# A minibinder for a nucleotidyltransferase domain-containing protein

The target is a nucleotidyltransferase domain-containing protein from Candidatus Chrysopegis kryptomonas.

Target sequence: MVRKWKWELYLNSIEKLAIEKLKNELLKIDGVVKVILFGSKVRGDFPRKSSIKSGESDIDILIIIEDLSSKDAVIKCVSEIELEYDIVLSPVIYTLKEYETNLKLKSPFFERIENEGISLL

Starting binder sequence: MRLRDRFPSIEELLEYLRRRAGRRIRELAERGEYDRLYAYEMTVEQMLEVAREILEEEEREAEA

Co-folded model of the target and the binder:
């Protein structure tokens, strides 16, 4: 089981507010099974503070849905949060069947999620 | 401040989001993260379409 935990989340105050709102809105959508943060905001290997670019890092988030009937609602929810806050979200959406299949096949991405992911639900 | 407040128009915001997606795709390809790249590509166009729909609907409501 992926768990939110002692891991430091490398989120600023705006990102924390946005993620909390996103979590609450996703819980309203029937068929959302898992919501997992991963990537640099969890591991902390963020870009250098060189302001060469905006310096913004995407918030990587995995969303598992029971089946495709929930996908449009999830994408709308994620897009609304991204547009409402000063953040950029990078969602990856799979059905539960796809997720379970990839775990059985030991897909490298899904193994990383199992090892590093922080569950929001 | 909202992400949309950083841009003077819907088209400029969407162009920014499209450029961000393109950079992300190139980064993933360069790192060899192909499973993740494939999943991201499958959702990127839908995300951009949905963002446009949200912003256009809000603009129509503001003009009513």
């Amino acid at each position: 089981m992926v768990r939110k935990w002692k891991w430091e989340l490398y989120l600023n105050s705006i990102e924390k507010l946005a993620i909390e709102k996103l979590k609450n809105e996703l819980l309203k959508i029937d068929g959302v099974v898992k919501v997992i943060l991963f990537g640099s905001k969890v591991r902390g290997d963020f870009p250098r503070k060189s302001s060469i670019k905006s310096g913004e890092s995407d918030i990587d988030i995995l969303i598992i849905i029971e089946d495709l009937s929930s996908k449009d609602a999830v994408i709308k929810c994620v897009s609304e949060i991204e547009l409402e806050y000063d953040i950029v979200l990078s969602p990856v959406i799979y059905t539960l069947k796809e997720y379970e299949t990839n775990l059985k096949l030991k897909s490298p991405f899904f193994e990383r999620i199992e090892n590093e992911g922080i569950s929001l639900l | 401040m909202r992400l949309r407040d950083r841009f003077p128009s819907i088209e400029e915001l969407l162009e920014y989001l499209r450029r961000r997606a393109g950079r992300r795709i190139r980064e993933l390809a360069e790192r060899g993260e192909y499973d993740r790249l494939y999943a991201y590509e499958m959702t990127v166009e839908q995300m951009l379409e949905v963002a446009r729909e949200i912003l256009e609907e809000e603009e129509r409501e503001a003009e009513a």

Every structure and outcome described here is a computed prediction, unconfirmed by experiment.

## The binder's N-terminal loop and helical faces

Versus the starting design, the A39G variant is predicted to be the weaker binder. Ala39, in the binder's second helix, rests against target Tyr94, whereas glycine makes no lasting contact and the binder shifts position. Losing the methyl group may cost both packing and helix stability.

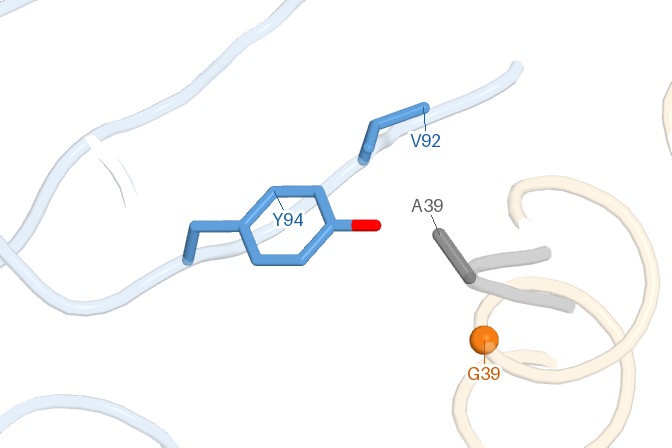
A39G near target Val92 and Tyr94, with the old side chain gray, the new one orange and target residues blue. Throughout, dashed lines are the polar contacts of just the one model drawn; the discussion ignores those that don't recur across predictions.

With R2I, predicted binding appears greatly diminished. Arg2, in the binder's N-terminal loop, lies against target Glu84, and with isoleucine no reliable bound arrangement emerges. A branched hydrocarbon may suit this acidic neighbor poorly, although one contact hardly explains so large an effect.

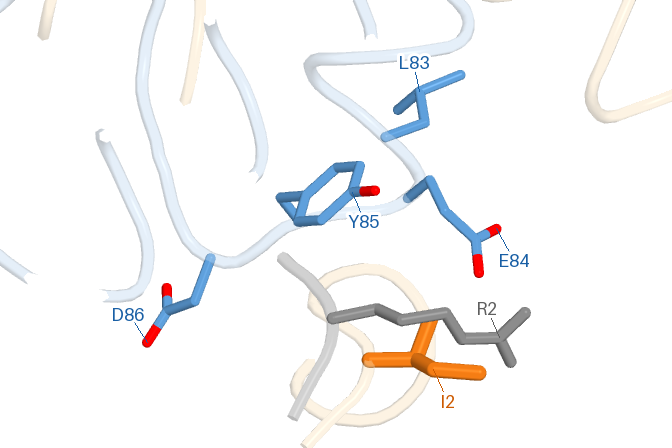
R2I laid onto the earlier design's pose, near target Leu83, Glu84, Tyr85 and Asp86.

The predicted change in binding for L3V, A39K and Y40E together is a large decrease. In the starting binder, Leu3 forms a backbone hydrogen bond with target Tyr85, while Ala39 and Tyr40 meet target Tyr94 and Ser90. The variant cannot be placed with confidence. Two new charges on a packing surface may be unfavorable, but no mutation can be singled out.

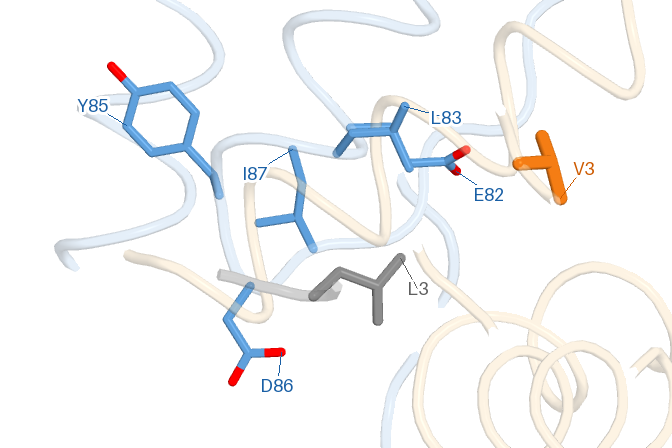
L3V laid onto the earlier design's pose, near target Leu83, Tyr85 and Asp86.

The variant carrying Y16W and D35F is predicted to be a weaker binder than the starting design. In the binder's first helix, Trp16 remains as peripheral as the tyrosine it replaces. In the second, Asp35 only grazes target Tyr94 and Ser107, whereas Phe35 nestles against target Tyr94, Phe109 and Phe110. Yet binder Ala39 loses target Tyr94 and binder Met47 loses target Val78, so the new aromatic packing may come at the expense of the fit elsewhere.

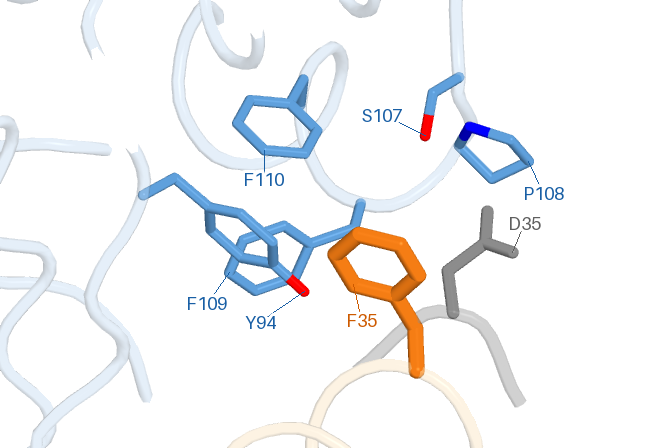
D35F near target Tyr94, Ser107, Phe109 and Phe110.

In the presence of M47L, modelled binding is sharply reduced. Met47, in the binder's second helix, reaches target Val78 and Pro91, while the leucine variant has no dependable pose. Both residues are hydrophobic, which suggests that methionine's flexible, unbranched shape matters here.

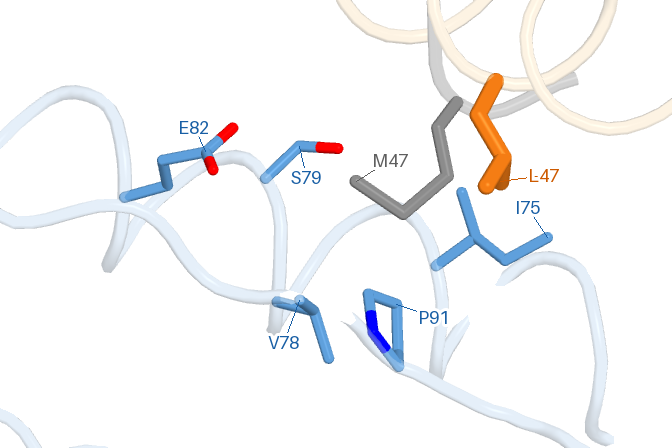
M47L laid onto the earlier design's pose, near target Ile75, Val78 and Pro91.

## Around target Phe109 and Asp60

For L13F, D35E and R36K together, the prediction is a large increase in binding. In the binder's first helix, Phe13 packs against target Leu83, which leucine only brushed. In the second, the longer Glu35 reaches target Phe109, and Lys36 keeps arginine's salt bridge to target Asp60 and its contacts with target Phe38 and Phe109. The binder shifts, bringing its Ala39 from target Tyr94 to Val92. Better packing may explain the gain, though the credit cannot be divided. All three mutations are carried forward.

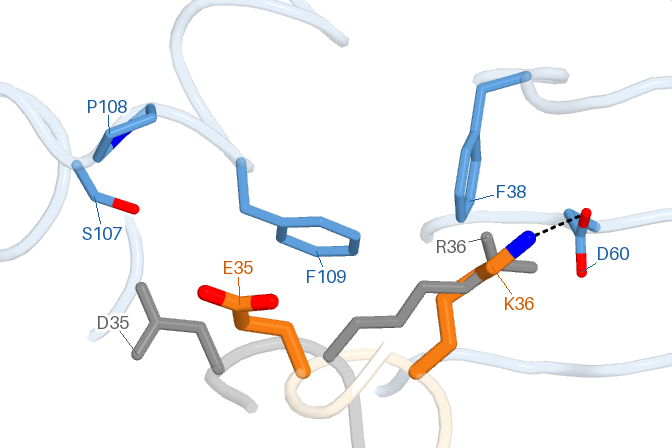
R36K and D35E near target Phe38, Asp60 and Phe109.

Versus this new best design, the variant with E35Q and K36Q is expected to be the stronger binder. Binder Gln35 hydrogen-bonds to target Tyr94, Asn102 and Ser107, and lies against Phe110 as well as Phe109. Binder Gln36 keeps the aromatic contacts and replaces the salt bridge to target Asp60 with a hydrogen bond. Neutral amides, which both donate and accept hydrogen bonds, may be easier than charges to bury among these rings. Both are retained.

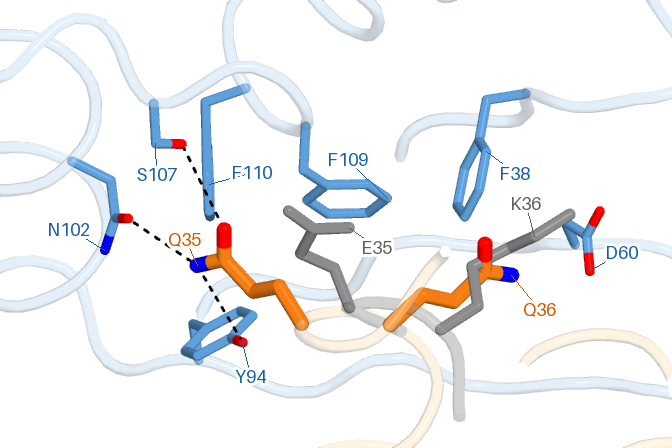
K36Q and E35Q near target Phe38, Asp60, Tyr94, Asn102, Ser107, Phe109 and Phe110.

With R24F, computed binding appears much diminished. Arg24 extends from the binder's first helix to form salt bridges with target Asp58 and Asp60. Phenylalanine can pair with neither carboxylate, a likely reason why the variant finds no convincing placement.

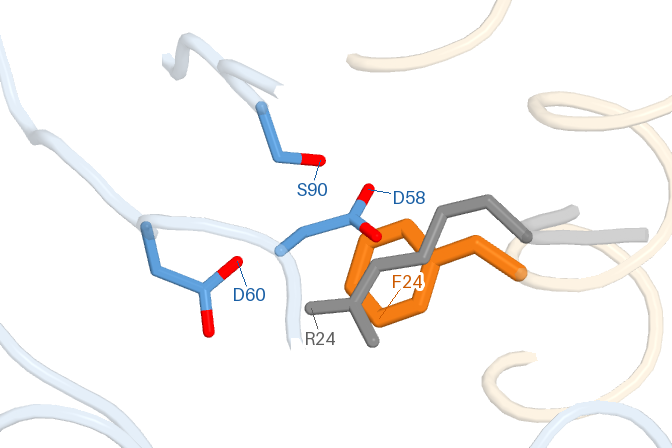
R24F laid onto the earlier design's pose, near target Asp58, Asp60 and Ser90.

The expected effect of E33N with Q36M is a large decrease in binding. Glu33, in the loop between the binder's helices, pairs with target Arg112, whereas asparagine merely skims target Phe109. Binder Met36 packs against target Phe38, Val92 and Phe109 but cannot reproduce the hydrogen bond to Asp60, and binder Gln35 loses its contact with Phe109 and a bond to Tyr94. The added hydrophobic contact apparently does not repay these losses.

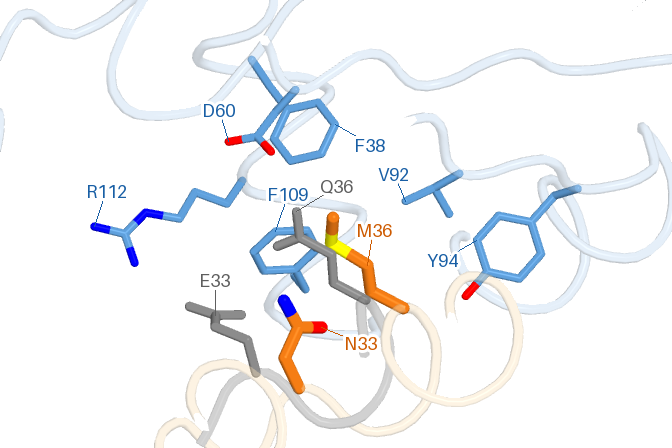
Q36M and E33N near target Phe38, Asp60, Val92, Phe109 and Arg112.

## Along the target strand from Val88 to Tyr94 and its acidic neighbors

Against the best design so far, the variant with R24Q and Y40M is predicted to be a far weaker binder. It removes the charge that binder Arg24 offers target Asp58 and Asp60, along with the ring that binder Tyr40 lays over target Ser90 and Pro91. No trustworthy pose results. The lost charge would be consistent with R24F, but the lost ring may also contribute.

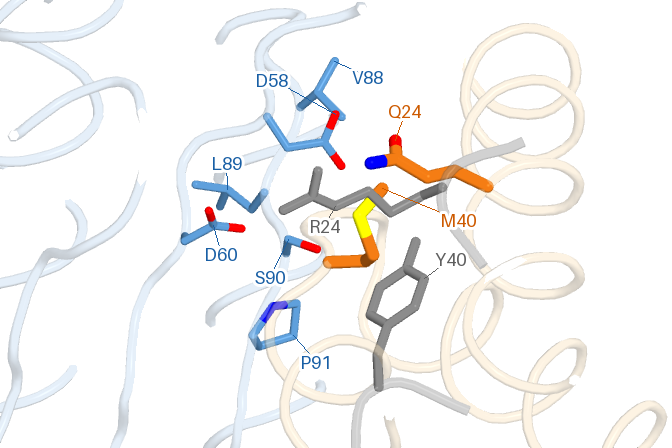
R24Q and Y40M laid onto the earlier design's pose, near target Asp58, Asp60, Ser90 and Pro91.

In the presence of R20N and T43V, predicted binding falls steeply. Arg20, in the binder's first helix, forms a salt bridge with target Glu82 and leans on target Val88, while Thr43, in the second, touches target Ile75. Asparagine is shorter and uncharged, and valine keeps threonine's shape without its hydroxyl. The variant's position is uncertain, and either mutation could be responsible.

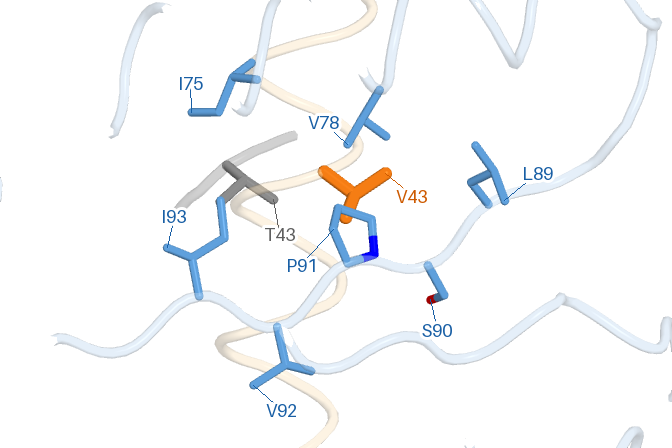
T43V laid onto the earlier design's pose, near target Ile75, Val78 and Pro91.

The computed change for A39Q with A51V is a large decrease in binding. Both enlarge side chains in the binder's second helix. Gln39 meets the same target Val92 and Tyr94 as alanine, and Val51 grazes target Ser79 where alanine grazed Leu83. Binder Tyr40 loses target Pro91, and binder Gln46 loses its hydrogen bond to target Asp72, suggesting that extra bulk at one or both sites unsettles the helix's fit.

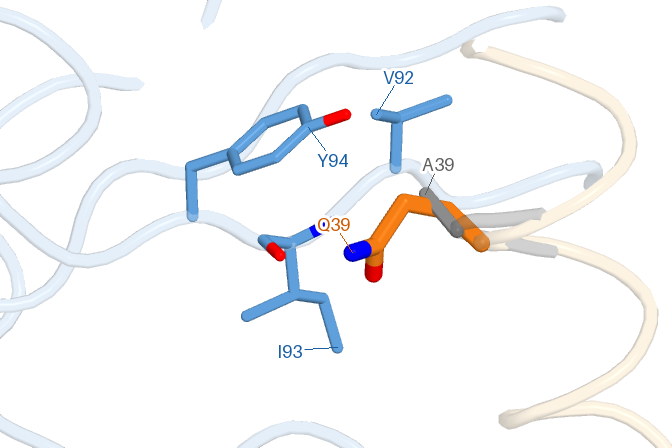
A39Q near target Val92, Ile93 and Tyr94.

Versus the best design so far, the R20L variant is expected to be much the weaker binder, and it cannot be placed reliably. Leucine could in principle replace binder Arg20's packing against target Val88, but not its salt bridge to Glu82. As with the asparagine variant, the result suggests a need for arginine's length and positive charge.

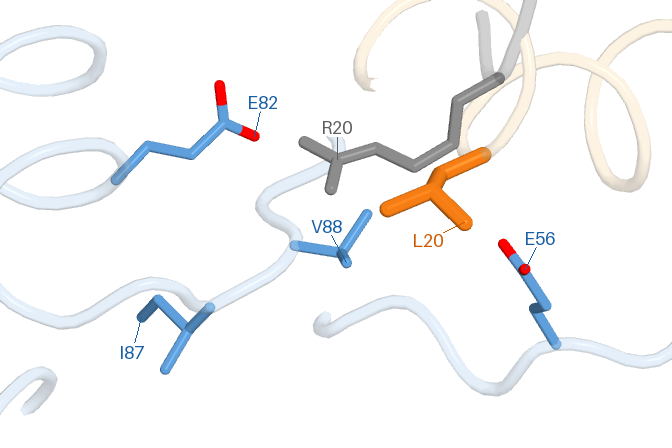
R20L laid onto the earlier design's pose, near target Glu56, Glu82, Ile87 and Val88.

With R24Y, modelled binding appears severely diminished. Despite its hydroxyl, binder Tyr24 keeps no stable target contact in place of the salt bridges to Asp58 and Asp60. The binder moves, and its Arg20 also parts from target Glu82. Every neutral replacement tried at position 24 is consistent with a positive charge anchoring the first helix.

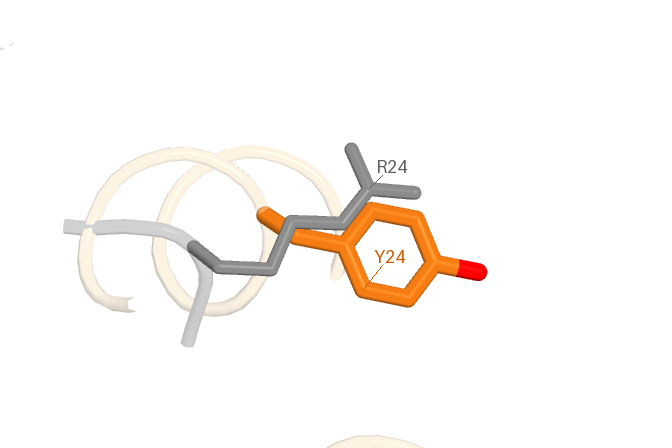
R24Y, with the old binder laid onto the new pose and no target residue near enough to draw.

## Along the target helix from Ile75 to Glu84

The predicted change in binding for I54Y is an increase. Late in the binder's second helix, tyrosine meets the same target Glu80 and Leu83 as isoleucine. A broad ring with a polar tip may better suit this partly charged, partly hydrophobic surface. The gain could also be indirect, since binder Met47 acquires packing and a backbone hydrogen bond with target Ser79, and binder Thr43 moves from target Ile75 to Pro91. The mutation is carried forward.

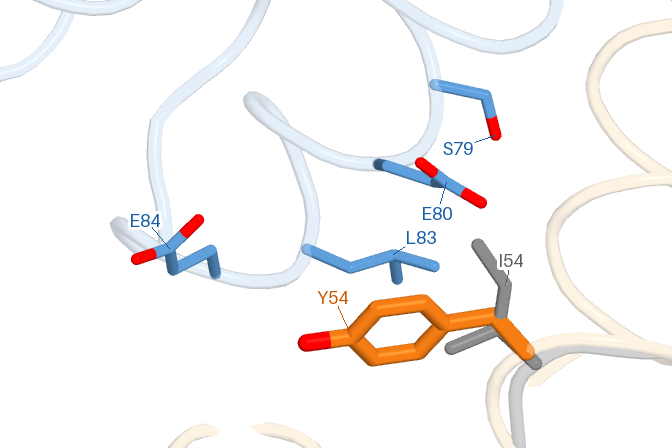
I54Y near target Ser79, Glu80, Leu83 and Glu84.

Compared with the design carrying Tyr54, the variant with M47F and V50W is predicted to bind far more weakly. Binder Phe47 keeps target Ile75 and Ser79 but loses methionine's reach to Val78 and Pro91 and the backbone hydrogen bond. Binder Trp50 adds target Glu80 to valine's contacts with Lys76 and Ser79, while binder Ala51 comes away from target Leu83. The bulky rings may keep the helices from seating closely, though their separate effects are unknown.

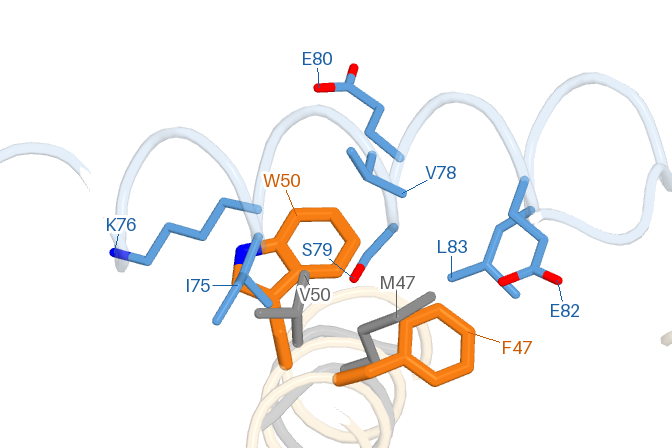
M47F and V50W near target Ile75, Lys76, Val78, Ser79, Glu80 and Leu83.

In the presence of V50A, predicted binding appears essentially unaffected. Binder Ala50 only brushes target Ile75, Lys76 and Ser79, where valine packed against the latter two. Binder Ala51 trades its contact with target Leu83 for a backbone hydrogen bond to Ser79. Valine's packing thus seems dispensable or compensated, but with no clear gain, Val50 stays.

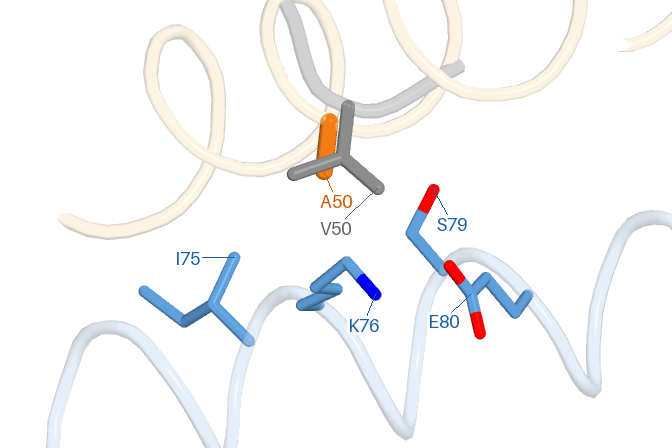
V50A near target Ile75, Lys76, Ser79 and Glu80.

## The interface as a whole

The best design overall carries L13F, D35Q, R36Q and I54Y relative to the start. It is predicted to bind far better than the starting design, with a confidently modelled interface.

Final binder sequence: MRLRDRFPSIEEFLEYLRRRAGRRIRELAERGEYQQLYAYEMTVEQMLEVAREYLEEEEREAEA

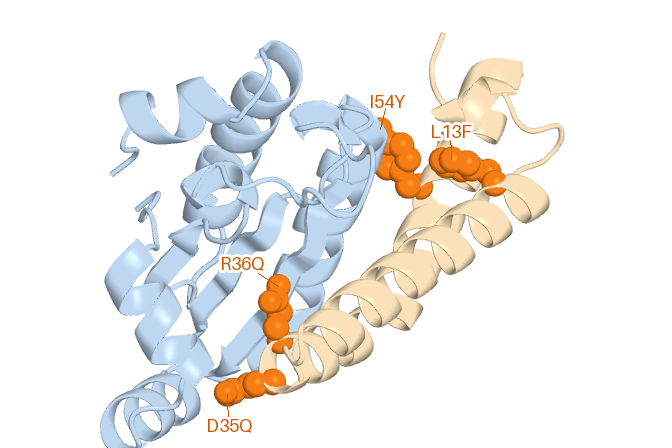
The final complex, with the target pale blue, the binder pale orange and side chains that differ from the start as orange spheres.

On the binder's first helix, the predictions favor long, positively charged side chains: Arg20 facing target Glu82, and Arg24 facing target Asp58 and Asp60. Near the target's aromatic cluster they favor neutral hydrogen-bonding residues, with binder Gln35 reaching Asn102 and Ser107, binder Gln36 reaching Asp60, and both lying against Phe109. Binder Glu33 supplies an acidic partner for target Arg112. The support for these three positions comes from combined mutations.

Elsewhere the predictions favor a close match of shape: a small Ala39 against target Val92 and Tyr94, a flexible Met47 reaching target Val78 and Pro91, and valine or alanine at binder position 50. Aromatic rings suit the area around target Leu83, as shown by binder Tyr54 and, less directly, Phe13. The predictions disfavor neutral residues at binder positions 20 and 24, glycine at 39, and branched or aromatic replacements at 47. They also counsel caution over added bulk at 39, 50 and 51, since a larger side chain can keep or gain contacts of its own while its neighbors lose theirs.